Biochemist: An arginine sits in a loop beside the helices of our target, an XRE family transcriptional regulator from Comamonadaceae, and a nanobody is modeled against it. Numbering runs sequentially along each chain, without an antibody scheme.

The target is: MTPPPTTVTRRTNVLALHRLFLEQQIAAGKPAKGLDQAFAASLEISPSMWSQIKSARPIGDTLARQIERHARVDIGWLDAQHATEHPDPAEERFVALARDAWRSANAKGKRELRLWLTARASAGEPQSSSSPCDDKLPKARK

The starting binder is: QVQLVESGGGLVQPGRSLRLSCAASGYTFSFLNMAWYRQAPGKQRELVASILSDGVTRYADSVKGRFTISRDNGKNTVYLQMNSLKPEDTAVYYCNVIFGDYWGQGTQVTVSS

This is the structural model for those sequences.
Amino acid sequence: MTPPPTTVTRRTNVLALHRLFLEQQIAAGKPAKGLDQAFAASLEISPSMWSQIKSARPIGDTLARQIERHARVDIGWLDAQHATEHPDPAEERFVALARDAWRSANAKGKRELRLWLTARASAGEPQSSSSPCDDKLPKARK
Amino acid sequence: QVQLVESGGGLVQPGRSLRLSCAASGYTFSFLNMAWYRQAPGKQRELVASILSDGVTRYADSVKGRFTISRDNGKNTVYLQMNSLKPEDTAVYYCNVIFGDYWGQGTQVTVSS
């Protein structure tokens, strides 16, 4: 399997840093509004630049080193793969939700989650059910 | 509001070890991104090591292989294990919340014969 382009790797990694920033600030009681602007400020970039990076703008070499310095990660960290070979933010959100649901579930809930996921994984093929899943993931307790 | 308290500094001979601790309060510790900095007299403060809440670590080149950063979320504490100490490691060591302006008071480490 060929590694993804540097531009894809850099965007994946900065989104991971953004998630860590958001989690920290929200846990500190900061309101969710304005956190994208605060993240951009923490990297010494404009909110417009951050918005462009989130959508598709490639991160050049100079900006990559700047991001690493402000996040206190190694030089070159943004260029290296740190998670699954092809991290997908939607998949990552689903995995996080599934883990939380599992950890909060009782034995019956764990069994239900396992069965539902097993059925989807066993189908393997995209053409499985005639309808999408219910609009909700298996129940999670917080 | 996060409060950070460093401890574990002291006077030690070269080649010996110390473990610094930074206890955090007033925040859900498992979400904190933490770093150790040090500042020697007359020098700028420099990053020593960092540990993000997902476990990613970084070390300054001067301490790689000798220092280890770790965290214990159950005790709300980040540690810096400092092995093979050298006189050049003499400094006040500070813990810090990355992406925040929260600093401890510092703990003095002196490496001298």

Structural biologist: That arginine is target Arg72. Every structure and outcome here comes from computation, with no assay behind it. Mutated residues are always the binder's, and the residues they touch are the target's.

Biochemist: Take Val56 to Ile, Asn96 to Ser and Phe99 to Tyr. Val56 rests on Trp77, Asn96 grazes Arg72, and Phe99 meets Phe21, Ala71 and Gln25. Would you expect these mutations to help engagement?

Structural biologist: No, they should greatly hinder it, and no reliable pose emerges. Tyrosine's hydroxyl may suit that nonpolar patch poorly.

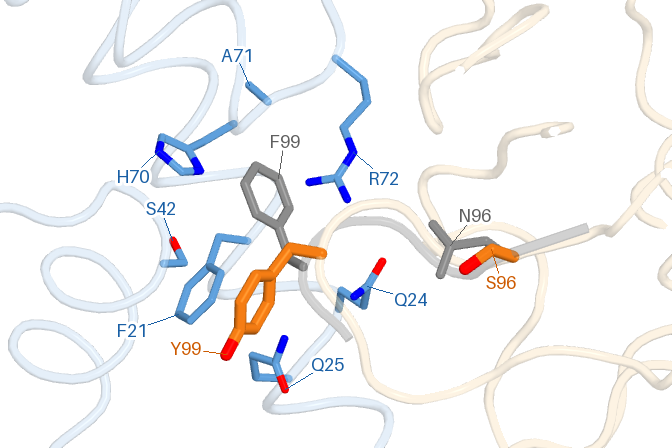
Phe99 to Tyr and Asn96 to Ser overlaid on the earlier pose near target Phe21 and Arg72, with old side chains gray, new ones orange and target residues blue. Dashes in these pictures mark polar contacts in a single prediction; a bond that most other predictions lack is treated as absent in the text.

Biochemist: Tyr27 hydrogen-bonds to Ala28's backbone, and Gly100 brushes Gln24. Is the binder worse after Tyr27 to His, Phe99 to Asp and Gly100 to Asn?

Structural biologist: Yes, it is predicted to bind far worse, with its placement uncertain. Burying aspartate against target Phe21 is probably costly.

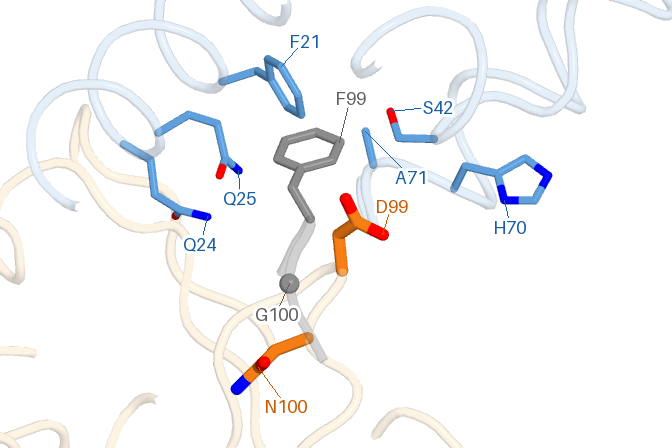
Phe99 to Asp and Gly100 to Asn, overlaid near target Phe21 and Gln24.

Biochemist: Asn33 hydrogen-bonds to Gln24. Is a candidate with Tyr27 to Trp, Asn33 to Val and Gly100 to Ala worth pursuing?

Structural biologist: No, modeled binding is much worse, without a dependable pose. Valine cannot replace asparagine's side-chain hydrogen bond, which may contribute.

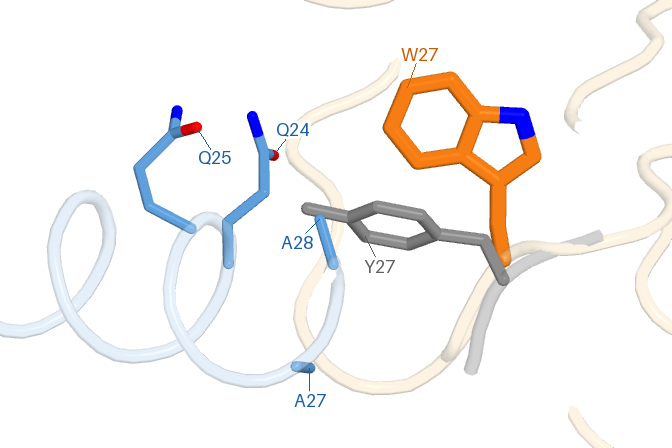
Tyr27 to Trp, overlaid near target Ala27 and Ala28.

Biochemist: Leu52 lies against Leu20, which Ser53 skims. Do Leu52 to Ile, Ser53 to Thr and Asn96 to Pro favor binding or disfavor it?

Structural biologist: They strongly disfavor it in the prediction, leaving the contacts unresolved. Proline might distort the strand entering CDR3.

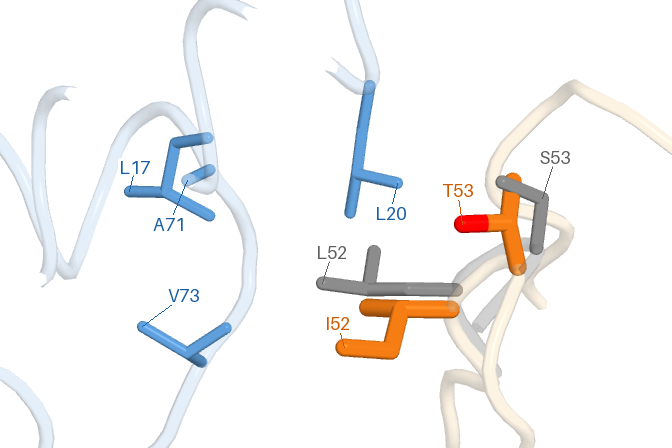
Leu52 to Ile and Ser53 to Thr, overlaid near target Leu20.

Biochemist: Phe31 covers Glu23 and Ala27, while Tyr59 just reaches Asp74. Would the candidate with Phe31 to Pro, Tyr59 to Val and Asn96 to Leu bind the target better or worse than the starting design?

Structural biologist: Better in the prediction, so this becomes the best design so far and the base for further mutations. Pro31 keeps the same partners, Val59 has no steady contact, and Leu96 grazes Arg72. The pose shifts, and binder Phe99 loses its backbone hydrogen bond to Gln25. These contacts don't explain the gain.

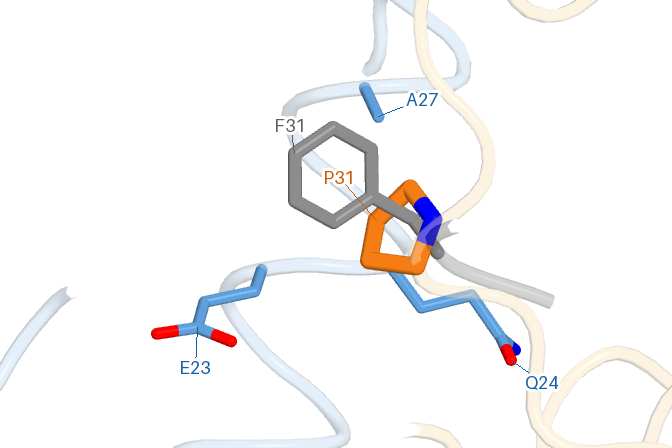
Phe31 to Pro beside target Glu23 and Ala27.

Biochemist: Arg58 forms a salt bridge with Asp74, and Ile98 leans on Ala71 and Arg72. Should Pro31 to Asp, Arg58 to Lys and Ile98 to Leu help?

Structural biologist: No, they should hinder engagement badly, and no convincing complex forms. Aspartate could be repelled by target Glu23.

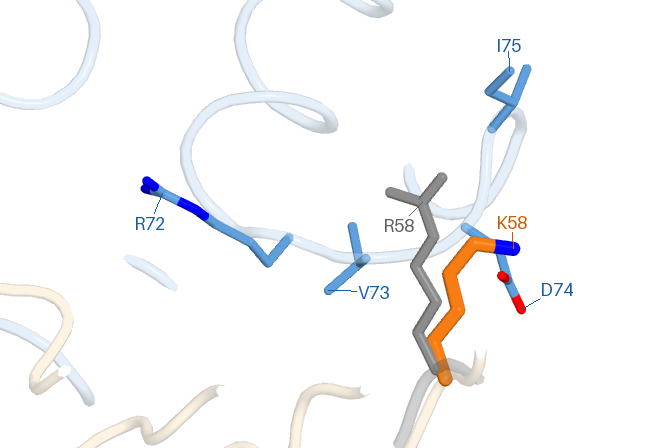
Arg58 to Lys, overlaid near target Val73 and Asp74.

Biochemist: Leu32 touches Gln24, Leu52 touches Leu20 and Val73, and Asp54 touches Leu20. Is binding worse after Leu32 to His, Leu52 to Met and Asp54 to Gln?

Structural biologist: Yes, far worse in the model, with no trustworthy pose. The leucines' shapes may matter for close packing.

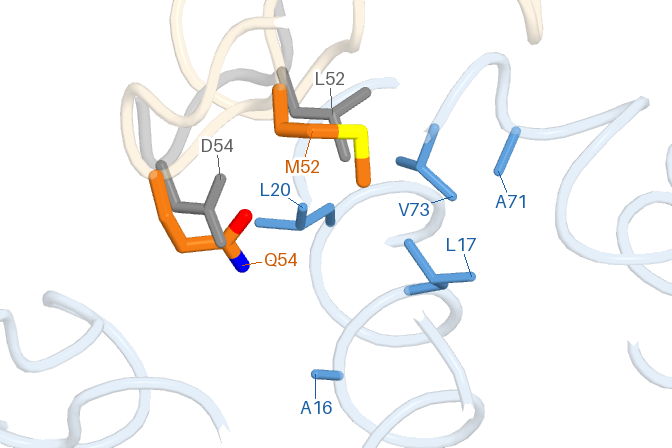
Leu52 to Met and Asp54 to Gln, overlaid near target Leu20.

Biochemist: Thr28 brushes Ala27, Val97 brushes Gln24, and Phe99 now meets Phe21, Ser42 and Ala71. Are Thr28 to Trp, Val97 to Thr and Phe99 to Leu worth pursuing?

Structural biologist: No, predicted binding falls sharply and the pose is uncertain. Leucine may underfill the ring's space.

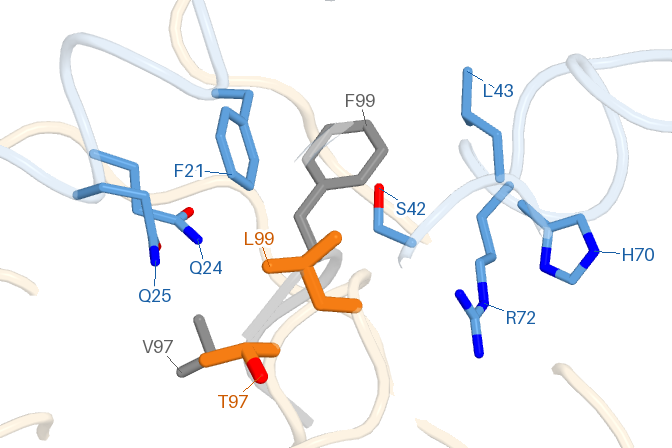
Phe99 to Leu and Val97 to Thr, overlaid near target Phe21 and Gln24.

Biochemist: Leu32 to His, Asn33 to Thr and Ile98 to Ser all replace residues contacting Gln24. Does that favor binding?

Structural biologist: It is computed to disfavor it heavily, with no settled pose. Threonine may miss Gln24, and serine offers little nonpolar surface to Ala71.

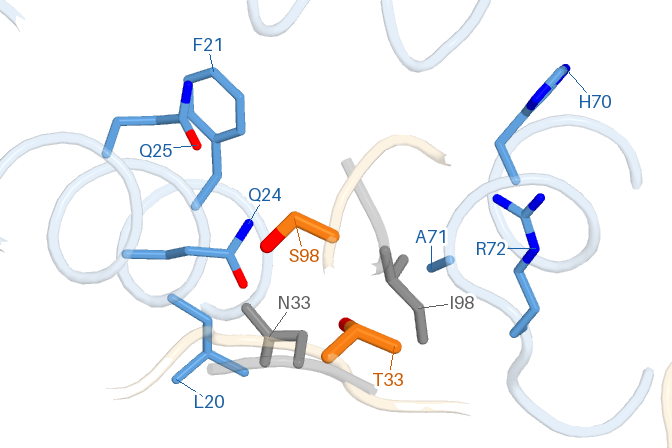
Ile98 to Ser and Asn33 to Thr, overlaid near target Gln24 and Ala71.

Biochemist: Tyr27 now lies across Gln24, Ala27 and Ala28. Would a candidate with Tyr27 to Trp, Pro31 to Asn and Gly100 to Gln bind better or worse?

Structural biologist: Much worse, the model suggests, without placing it reliably. Added bulk at binder positions 27 and 100 could crowd the target helix.

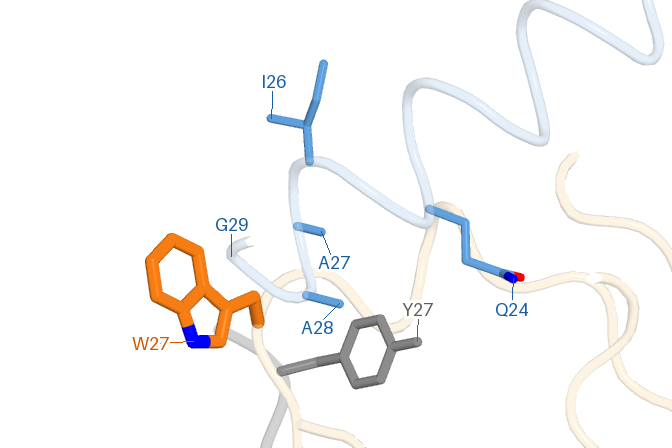
Tyr27 to Trp, overlaid near target Gln24 and Ala28.

Biochemist: Thr57 lightly contacts Asp74. Would you expect Tyr27 to Asn, Thr57 to Ile and Ile98 to Leu to help?

Structural biologist: No, expected engagement is far poorer, and the arrangement is doubtful. Losing the ring or moving the branch at binder position 98 may loosen packing.

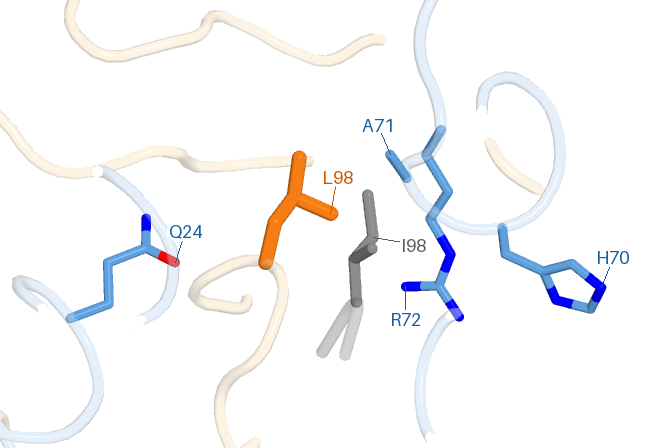
Ile98 to Leu beside target Ala71 and Arg72.

Biochemist: Ser50 hydrogen-bonds to Arg72's backbone. Is the binder worse after Leu32 to Ile, Ser50 to Gly and Leu52 to Ala?

Structural biologist: Yes, far worse by prediction, with no clear pose. Glycine lacks the hydroxyl, and alanine probably leaves target Leu20 uncovered.

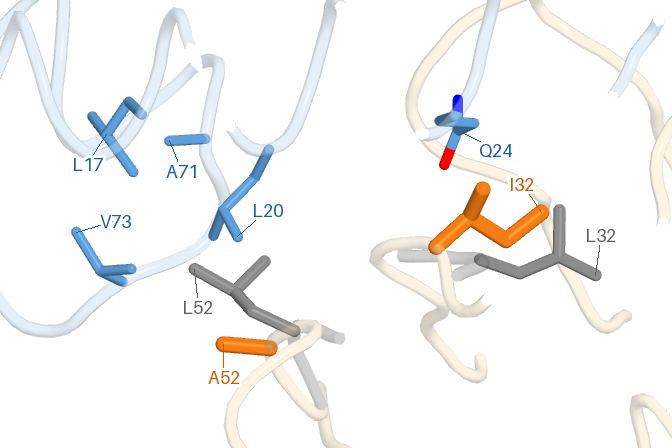
Leu52 to Ala and Leu32 to Ile, overlaid near target Leu20 and Gln24.

Biochemist: Tyr102 hydrogen-bonds to Lys30. Are Ser50 to Gln, Phe99 to Tyr and Tyr102 to Thr worth pursuing?

Structural biologist: No, computed binding is much weaker and the geometry unreliable. Glutamine may not fit where serine does, and threonine may fall short of Lys30.

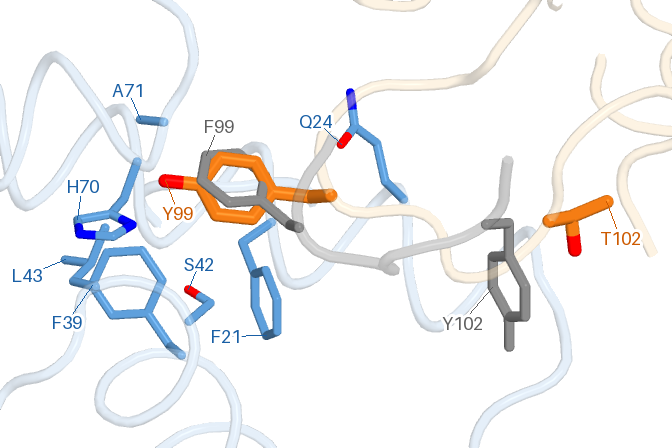
Phe99 to Tyr and Tyr102 to Thr, with target Phe21 and Phe39.

Biochemist: Back at the contacts with Leu20 and Asp74, do Leu52 to Val, Asp54 to Met and Arg58 to Lys favor binding or disfavor it?

Structural biologist: They should strongly disfavor it, and the model finds no firm placement. Valine may be too short to reach Leu20.

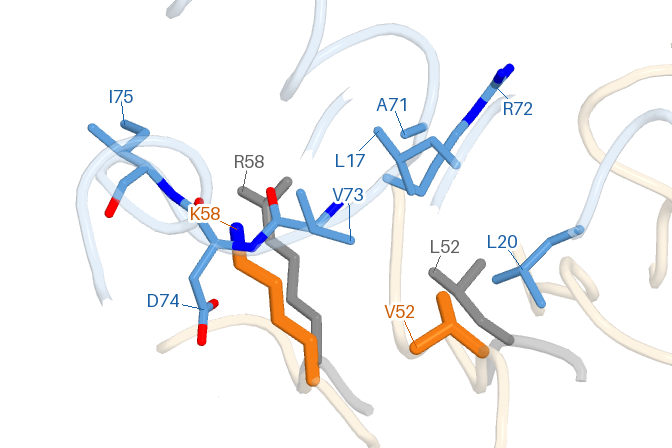
Arg58 to Lys and Leu52 to Val, overlaid near target Asp74 and Leu20.

Biochemist: Arg58 also hydrogen-bonds to Val73's backbone. With Pro31 to Asn, Ser53 to Asp and Arg58 to Lys, would the nanobody bind better or worse than the best design so far?

Structural biologist: Far worse in the prediction, with contacts undetermined. A new charge near target Leu20 could be unwelcome, or lysine may fit the loop poorly.

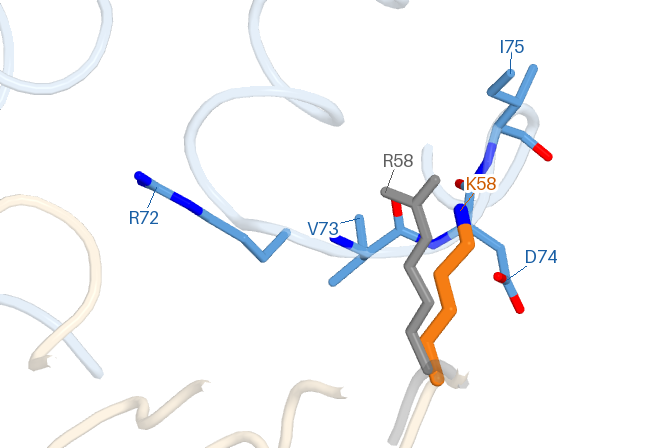
Arg58 to Lys, overlaid near target Val73 and Asp74.

Biochemist: Pro31 still rests on Glu23 and Ala27, with Thr57 and Arg58 facing Asp74. Should Pro31 to Asn, Thr57 to Ile and Arg58 to Ser help?

Structural biologist: Yes, they are predicted to help, making this the best design so far. Asn31 touches Ala27 and Ile57 grazes Trp77. Ser58 sits against Val73 and hydrogen-bonds to Asp74's backbone, and the salt bridge is gone.

The pose shifts. Binder Tyr37, Leu47 and Leu52 gain packing against Arg72, Val73 and Trp77 respectively, while binder Tyr27, Ser50 and Leu52 lose it against Gln24, Arg72 and Val73. A small serine may let the target loop approach the framework, though no candidate isolates that mutation. Asn31 and Ile57 also appear in losing candidates, so a group's failure needn't condemn each member.

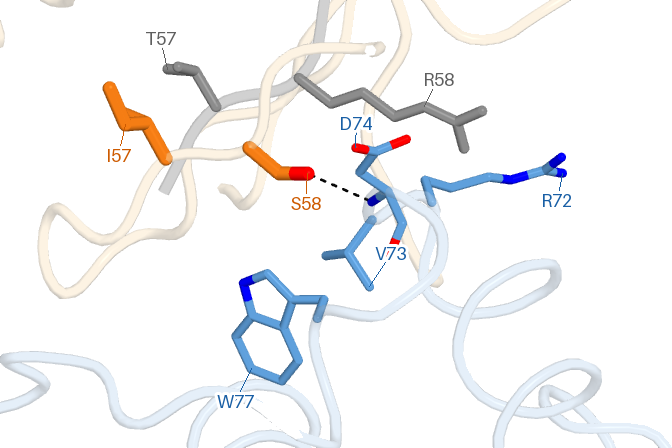
Arg58 to Ser and Thr57 to Ile beside target Val73, Asp74 and Trp77.

Biochemist: Leu52 now spans Leu20 and Trp77, while Leu96 skims Arg72 and Val97 skims Gln24. Is this binder worse after Leu52 to Ile, Leu96 to Phe and Val97 to Gly?

Structural biologist: Yes, modeled binding drops steeply, with no credible pose. Glycine might loosen the base of CDR3.

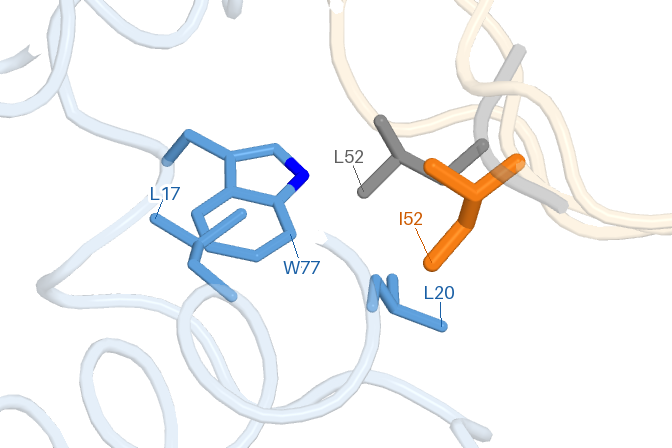
Leu52 to Ile, overlaid near target Leu20 and Trp77.

Biochemist: Tyr27 rests on Ala28, and Ser30 has no regular partner. Are Tyr27 to Phe, Ser30 to Gly and Val97 to Asp worth pursuing?

Structural biologist: No, predicted binding is far worse. Neither Phe27 nor Gly30 holds a contact. Asp97 hydrogen-bonds to Gln24, but the pose shifts: binder Leu32 loses its packing on Gln24, and binder Tyr37 and Ser50 lose their hydrogen bonds to Arg72. Those losses probably outweigh the new bond.

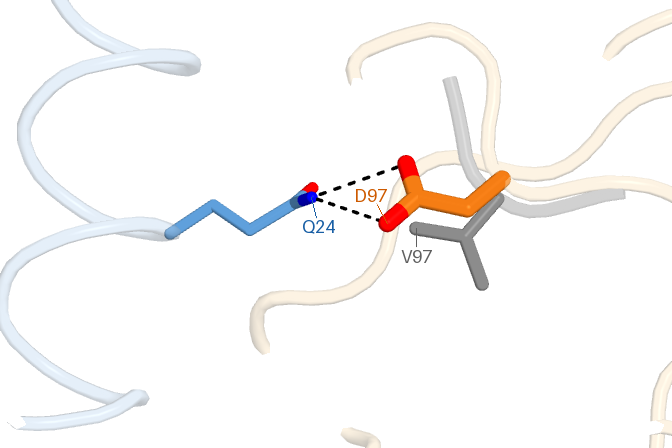
Val97 to Asp beside target Gln24.

Biochemist: Which design is best overall?

Structural biologist: The one carrying Phe31 to Asn, Thr57 to Ile, Arg58 to Ser, Tyr59 to Val and Asn96 to Leu. It is predicted to bind far better than the start, with a confidently modeled interface.

Its sequence is: QVQLVESGGGLVQPGRSLRLSCAASGYTFSNLNMAWYRQAPGKQRELVASILSDGVISVADSVKGRFTISRDNGKNTVYLQMNSLKPEDTAVYYCLVIFGDYWGQGTQVTVSS

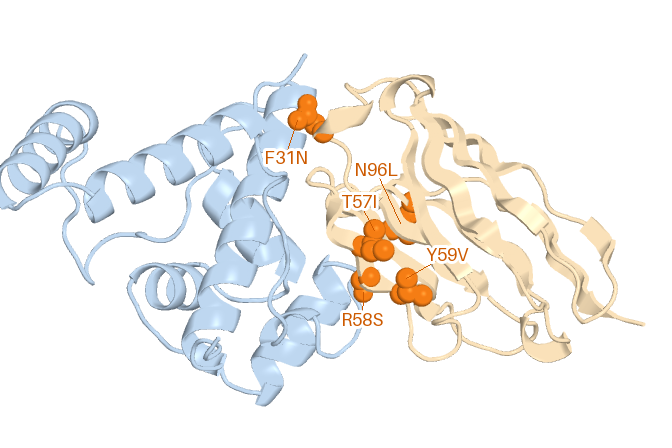
The final complex, target pale blue and binder pale orange, with side chains that differ from the start as orange spheres.

Biochemist: So what does this target want from a binder?

Structural biologist: The predictions favor nonpolar side chains on its nonpolar patches: binder Phe99 against Leu17, Phe21, Phe39 and Ala71, binder Ile98 against Ala71 and Arg72, binder Leu52 against Leu20 and Trp77, and binder Val56 against Trp77.

They also favor well-placed polar partners. Target Gln24 hydrogen-bonds to binder Asn33 and the backbone of Ile98, with Leu32 alongside. Target Arg72 hydrogen-bonds to binder Tyr37 and Ser50 and forms a salt bridge with Asp101. Binder position 58 can be small and polar, and position 31 accepts quite different residues.

Candidates altering binder positions 27, 52, 98 or 99 all fare poorly in the predictions, even with conservative substitutions, as do those with lysine at 58. Avoid adding charge beside the nonpolar patches or sacrificing the bonds to target Arg72. Because the mutations come in groups, each of these cautions remains an inference.